Interviewer: An arginine flanked by two aspartates stands out on a helix of our target, a type II toxin-antitoxin system RelE/ParE family toxin. The binder is a 94-residue minibinder.

The target sequence is: MNFRLYMDPTIHAVYATLPDKARDRVARFLLDSLTDPRAASAPYGDVDDGVMRLWASGDLAVVLLVGDATKTVTVLGITYAGLD

The starting binder is: MSKETNEFIVKVLENIGKASVKAVKKQEKKGSGASKTEKKVFKLLVLIAKVHAKGEDDLANVVADLLKRLAKRGELDDEELLEDIEKVLEGIVN

How do they meet?

Designer: Every structure and binding effect here is a model's prediction, with no assay behind it. That arginine is the target's R23, between D20 and D24. The binder's fourth helix runs from this charged cluster across a hydrophobic patch, with its fifth helix alongside. Each variant is compared with the parent sequence, the best design so far.

Interviewer: Binder L66, in the fourth helix, rests against target D24 and A27. Is L66K deleterious to binding?

Designer: Yes, it is predicted to be severely deleterious. No reliable bound arrangement emerges, possibly because a charged lysine is costly to bury beside A27, even with an aspartate nearby.

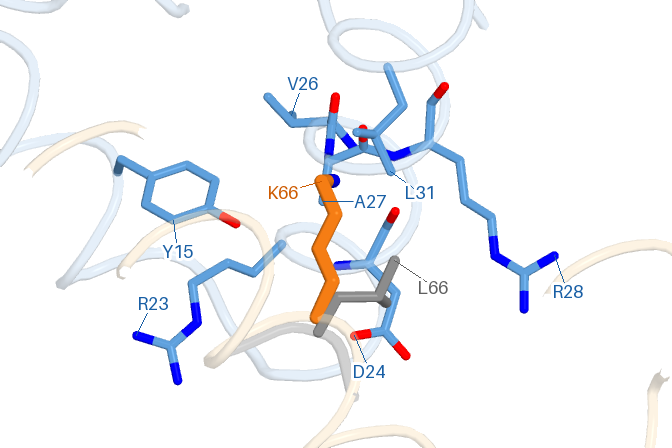
Binder L66K overlaid on the parent's pose, with the old side chain gray, the new one orange and target residues, including D24 and A27, blue. Dashes in these pictures mark polar contacts in a single prediction; the description keeps to bonds found in a majority of the models.

Interviewer: Binder H52, in the third helix, has no stable contact with the target. How would you classify H52Y?

Designer: As affinity-enhancing in the prediction, so it joins the parent sequence. Tyrosine makes no lasting contact either, which leaves the gain unexplained by the interface.

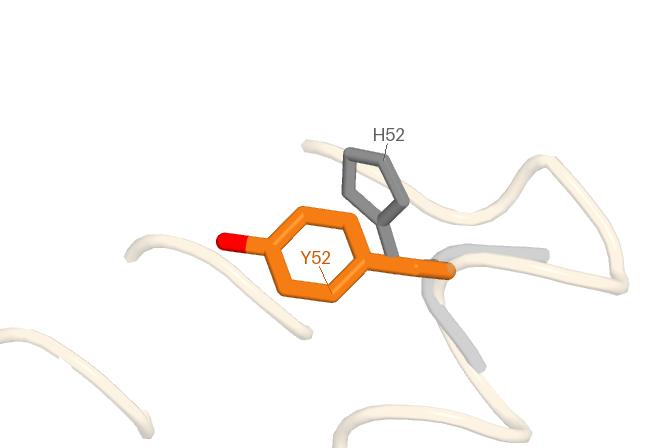
Binder H52Y, with no target residue near enough to draw.

Interviewer: The binder's loop residue E75 pairs with target K21 near D24, and its fifth-helix L81 leans on target R28. Which direction does binding move with E75Y plus L81K?

Designer: Sharply downward, the model predicts, with no dependable complex. Losing a salt bridge and placing lysine beside an arginine could both hurt, but their effects cannot be separated.

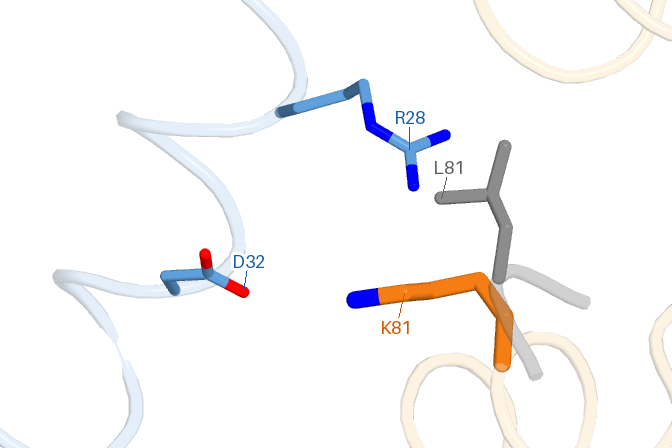
Binder L81K with target R28 and D32.

Interviewer: Binder L59, in the fourth helix, touches target L34. Is L59F deleterious?

Designer: Yes, predicted binding weakens. Phenylalanine reaches target L5 and L31 as well as L34, and binder V62 and V88 gain packing too. The contacts don't explain the loss, though the ring may fit awkwardly.

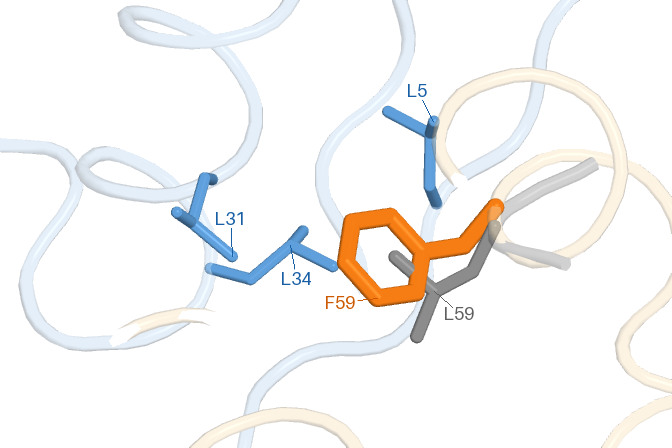
Binder L59F with target L5, L31 and L34.

Interviewer: On that same helix, binder V62 touches target A27, while R69 lies against target R23 and forms a salt bridge with D24. How would you classify V62W with R69N?

Designer: Affinity-reducing, by prediction. Tryptophan spreads across the hydrophobic patch and hydrogen-bonds to target Y15. Asparagine still touches R23 but loses D24, and binder D65 loses its salt bridge to R23. The lost charge pairs may outweigh the added packing, though neither mutation is isolated.

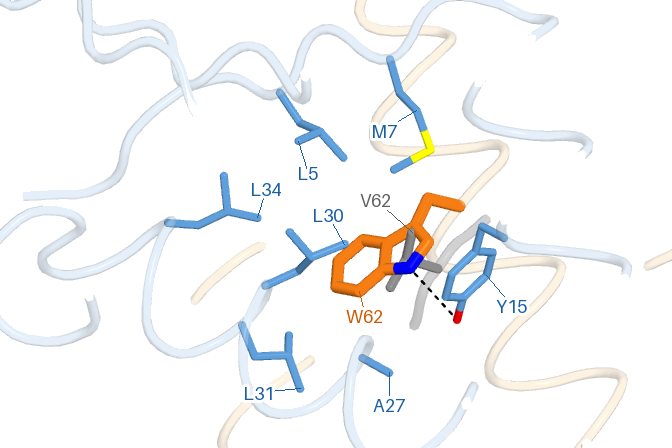
Binder V62W among target residues including M7, Y15, A27 and L30.

Interviewer: In the binder's fifth helix, L81 rests on target R28 and G91 grazes target N2. Where does binding go with L81P and G91K?

Designer: Steeply downward in the model, which finds no convincing bound position. Proline may disrupt the helix, but the lysine could contribute too.

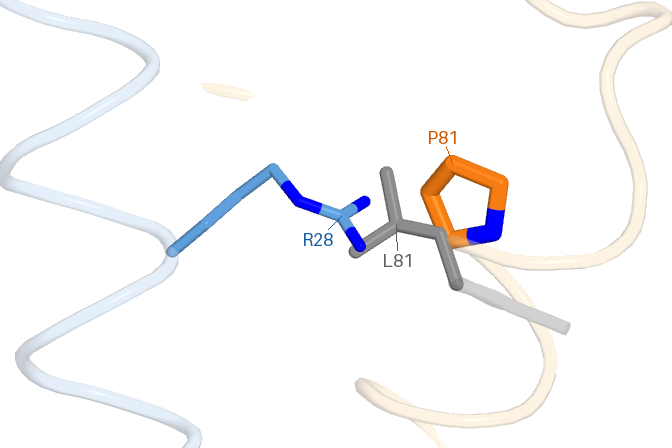
Binder L81P with target R28.

Interviewer: Binder D84, also in the fifth helix, has no consistent partner on the target. Is D84K deleterious?

Designer: No, it is predicted to be advantageous, and the parent sequence now carries it along with H52Y. Lysine forms a salt bridge with target D32, while binder V62 gains packing against target M7 and L30, and V88 against L34. Reversing the charge probably recruits an unused acid at the interface's edge.

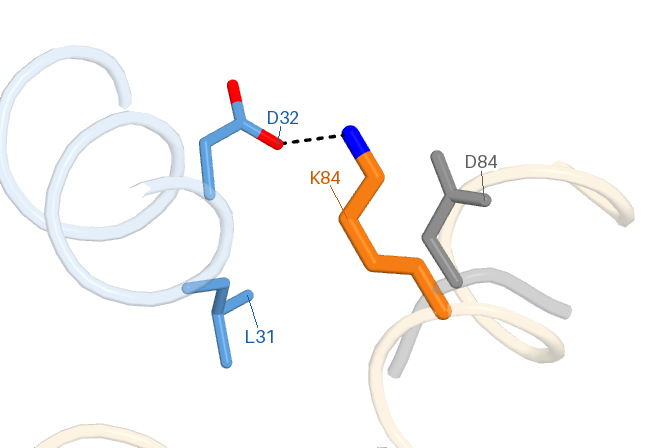
Binder D84K with target L31 and D32.

Interviewer: Binder V62 now touches target M7, A27 and L30. Binder R69 contacts target R23, pairs with D24 and hydrogen-bonds to the backbone of D20. How do you classify V62E with R69T?

Designer: Strongly affinity-reducing, as computed, with no trustworthy complex. A charge in the hydrophobic patch and the loss of arginine's polar bonds are both plausible causes.

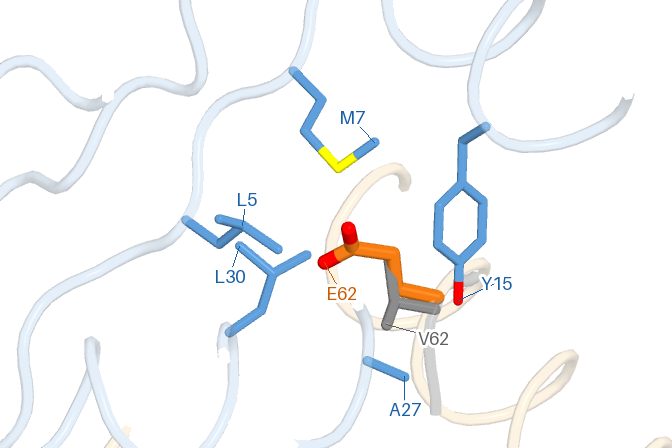
Binder V62E overlaid on the parent's pose, with target L5, M7, Y15, A27 and L30.

Interviewer: Binder D58, early in the fourth helix, sits against target Y6 and M7, hydrogen-bonding to H12 and the M7 backbone. Which way does binding move with D58P?

Designer: Downward, in the prediction. Proline trades those contacts for packing against target L5, and binder V62 loses target M7. The cost could come from the missing bonds or from proline's constraint on the backbone.

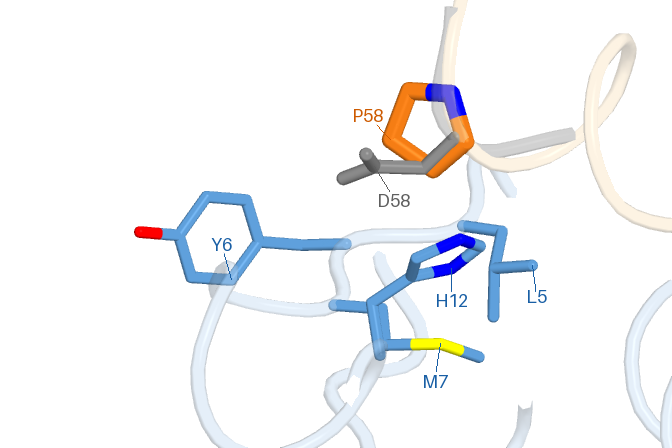
Binder D58P with target L5, Y6, M7 and H12.

Interviewer: D58A replaces the same aspartate, with its bonds to target M7 and H12. Is it deleterious?

Designer: No, it is predicted to be about neutral. Alanine also touches only L5, and binder V62 loses target M7 and L30. Since the hydrogen bonds vanish here too, proline's penalty more likely reflects its rigid ring.

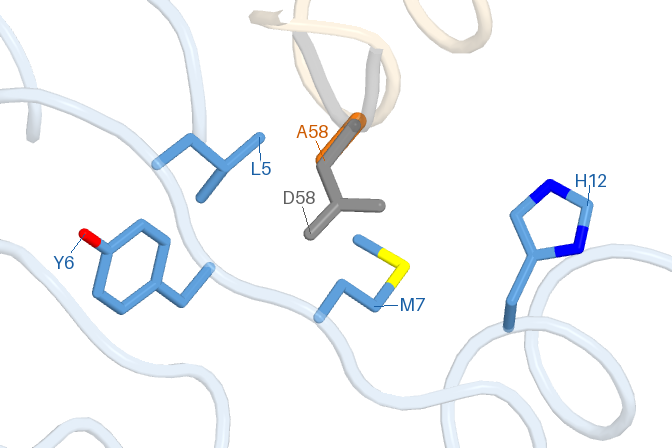
Binder D58A with target L5, Y6, M7 and H12.

Interviewer: Binder E56, in a loop, lies along target R4 and forms a salt bridge with it. How would you classify E56I?

Designer: Affinity-reducing, according to the model. Isoleucine keeps the packing, and binder I92 picks up target N2, but the salt bridge is gone. That suggests the negative charge matters here.

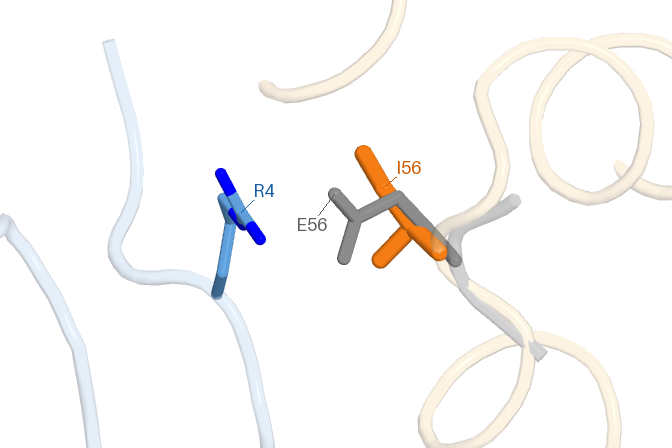
Binder E56I with target R4.

Interviewer: Binder R69 engages target D20, R23 and D24. Which direction does binding take with R69Y?

Designer: Predicted binding falls a long way. Tyrosine rests on D20 and D24 without the backbone hydrogen bond or salt bridge. Binder R73 also loses its pairing with target D20, D58 its bond to H12, and V62 its contact with M7. A bulky neutral ring probably suits these acids poorly and may shift the helix.

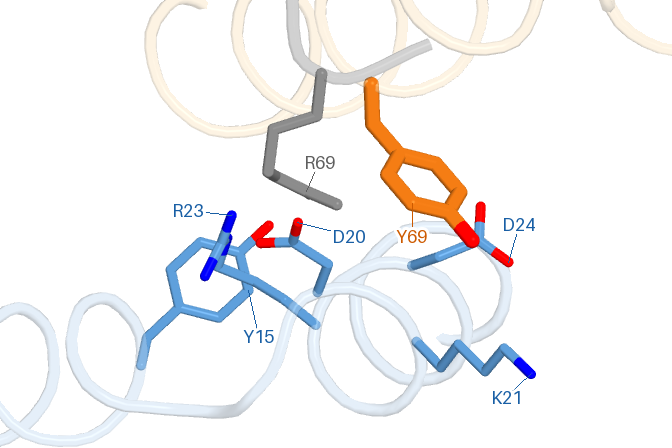
Binder R69Y with target residues including D20, R23 and D24.

Interviewer: Is R69H, replacing that same arginine against target D20, R23 and D24, deleterious?

Designer: Yes, deleterious in the model. Histidine touches D20 and hydrogen-bonds to R23, but the D24 salt bridge disappears, as does the one between binder R73 and D20. It seems too short and too weakly charged to stand in for arginine.

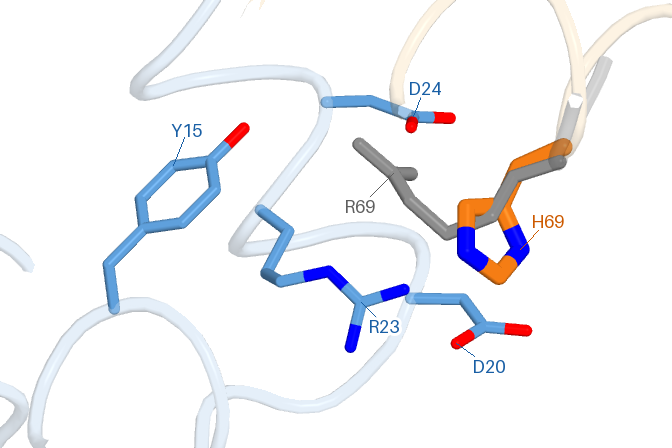
Binder R69H with target Y15, D20, R23 and D24.

Interviewer: Binder L66 still rests against target D24 and A27. How do you classify L66K on the current parent sequence?

Designer: Again as strongly affinity-reducing in the prediction, with no reliable docking. H52Y and D84K do not rescue it, which supports a need for nonpolar packing here.

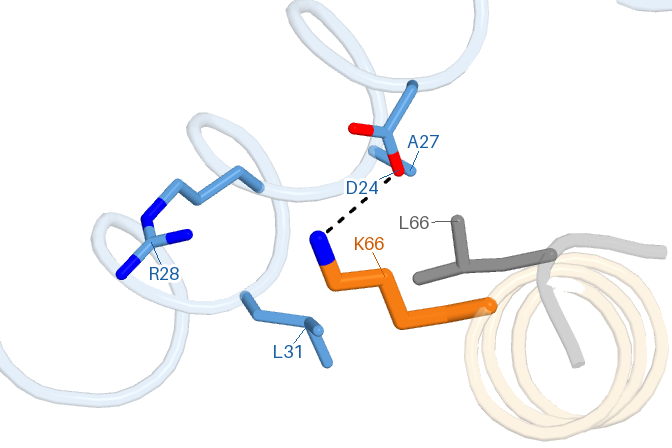
Binder L66K with target D24, A27, R28 and L31.

Interviewer: Binder R69 bonds to target D20 and D24, yet sits near the positive R23. Where does binding move with R69E?

Designer: Downward, as modelled. Glutamate gains a salt bridge with R23 but loses D24 and brings its negative charge close to D20, which no longer pairs with binder R73. Satisfying the acids appears to matter more than relieving repulsion from R23.

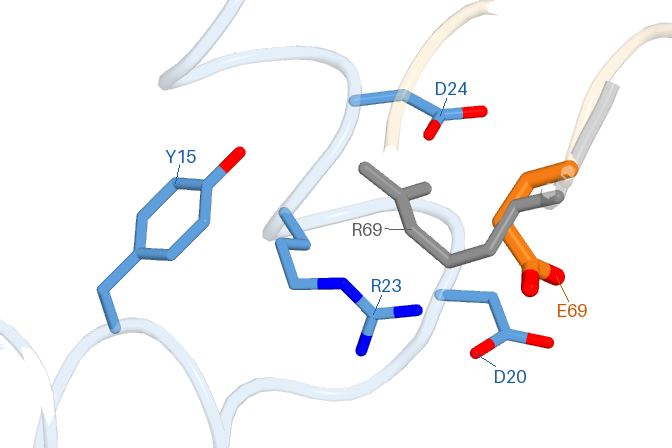
Binder R69E with target Y15, D20, R23 and D24.

Interviewer: Binder F8, in the first helix, and E28, in the second, make no stable target contacts. Is F8Y with E28A deleterious?

Designer: No, the pair is computed to be advantageous, and both enter the parent sequence. Neither new residue holds a contact with the target, so the gain is unexplained and cannot be assigned to either one.

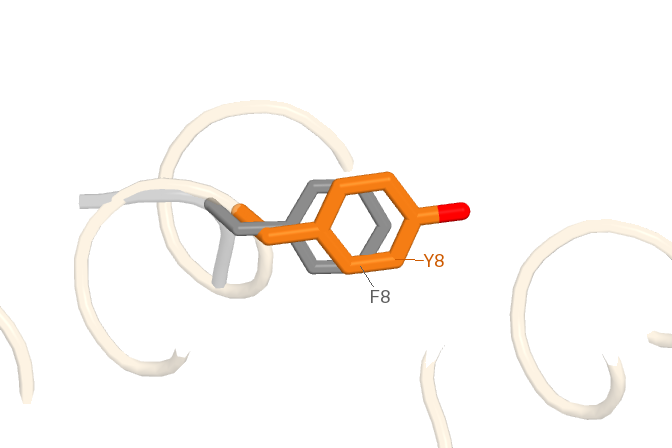
Binder F8Y, with no target residue near enough to draw.

Interviewer: Binder K22, in the second helix, also lacks a regular target partner. How would you classify K22E?

Designer: Neutral for predicted affinity, so it is not kept. Glutamate finds no partner either, probably because the position lies away from the interface.

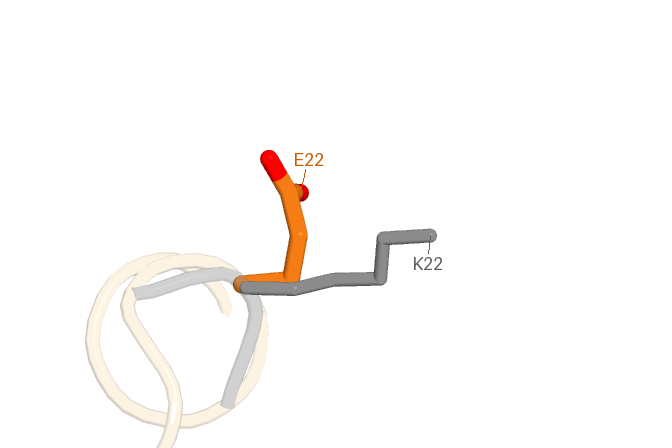
Binder K22E, with no target residue near enough to draw.

Interviewer: Binder I92, in the fifth helix, now leans on target R4. Which direction does binding move with I92L?

Designer: Predicted binding stays about flat, and isoleucine remains. Leucine only brushes target N2, F3 and R4, suggesting that this peripheral packing contributes little.

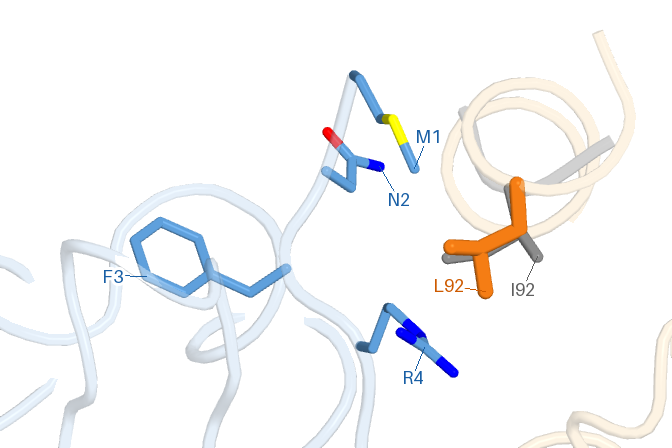
Binder I92L with target M1, N2, F3 and R4.

Interviewer: Binder V62 now nestles among target M7, Y15, A27 and L30. Is V62L deleterious?

Designer: No, it is predicted to be neutral, and valine stays. Leucine exchanges M7 for target L5 and keeps the rest, so the patch seems to accept a slightly larger aliphatic side chain.

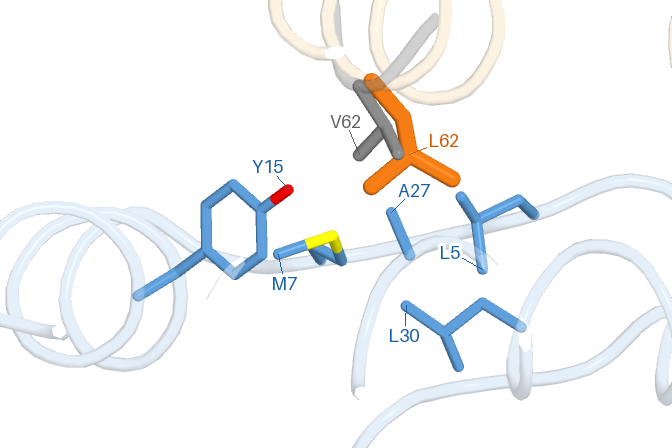
Binder V62L with target L5, M7, Y15, A27 and L30.

Interviewer: Which design comes out best overall?

Designer: The one carrying F8Y, E28A, H52Y and D84K. It is predicted to bind far better than the start, with a confidently modelled interface.

Its sequence is: MSKETNEYIVKVLENIGKASVKAVKKQAKKGSGASKTEKKVFKLLVLIAKVYAKGEDDLANVVADLLKRLAKRGELDDEELLEKIEKVLEGIVN

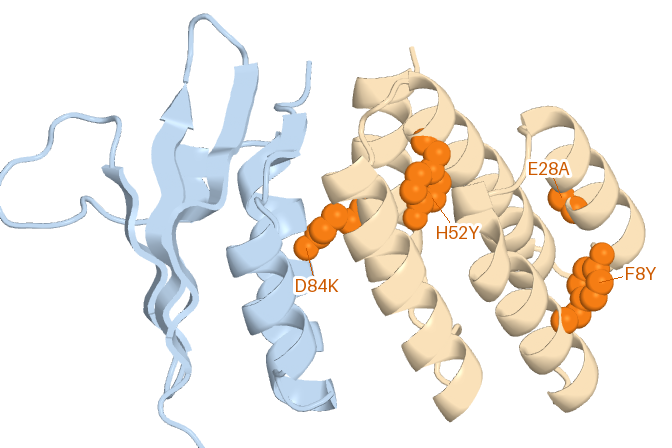
The final complex, with the target pale blue, the binder pale orange and the side chains changed from the start as orange spheres.

Interviewer: What does this target want from a binder?

Designer: The predictions favor a nonpolar center bordered by matched charges. In the center, they prefer moderately sized aliphatic residues on the binder's fourth helix: L59 against target L34, valine or leucine at 62 against Y15, A27 and L30, and L66 against A27. The fifth helix adds L81 against target R28, though it changes only in paired mutations, and the unvaried I85 and V88 against L31.

Around that center, they favor an acid at binder 56 for target R4, lysine at 84 for target D32, and arginine at 69 for target D20 and D24. Binder 58 tolerates alanine despite losing its hydrogen bonds. Binder Y52 and the Y8 and A28 pair are favored for reasons the contacts don't reveal.

They argue against lysine at binder 66, phenylalanine at 59, proline at 58 and replacing the arginine at 69. Tryptophan or glutamate at 62 and lysine or proline at 81 are suspect too, with less certainty because each comes with another mutation. Touching more of the target does not by itself improve predicted binding.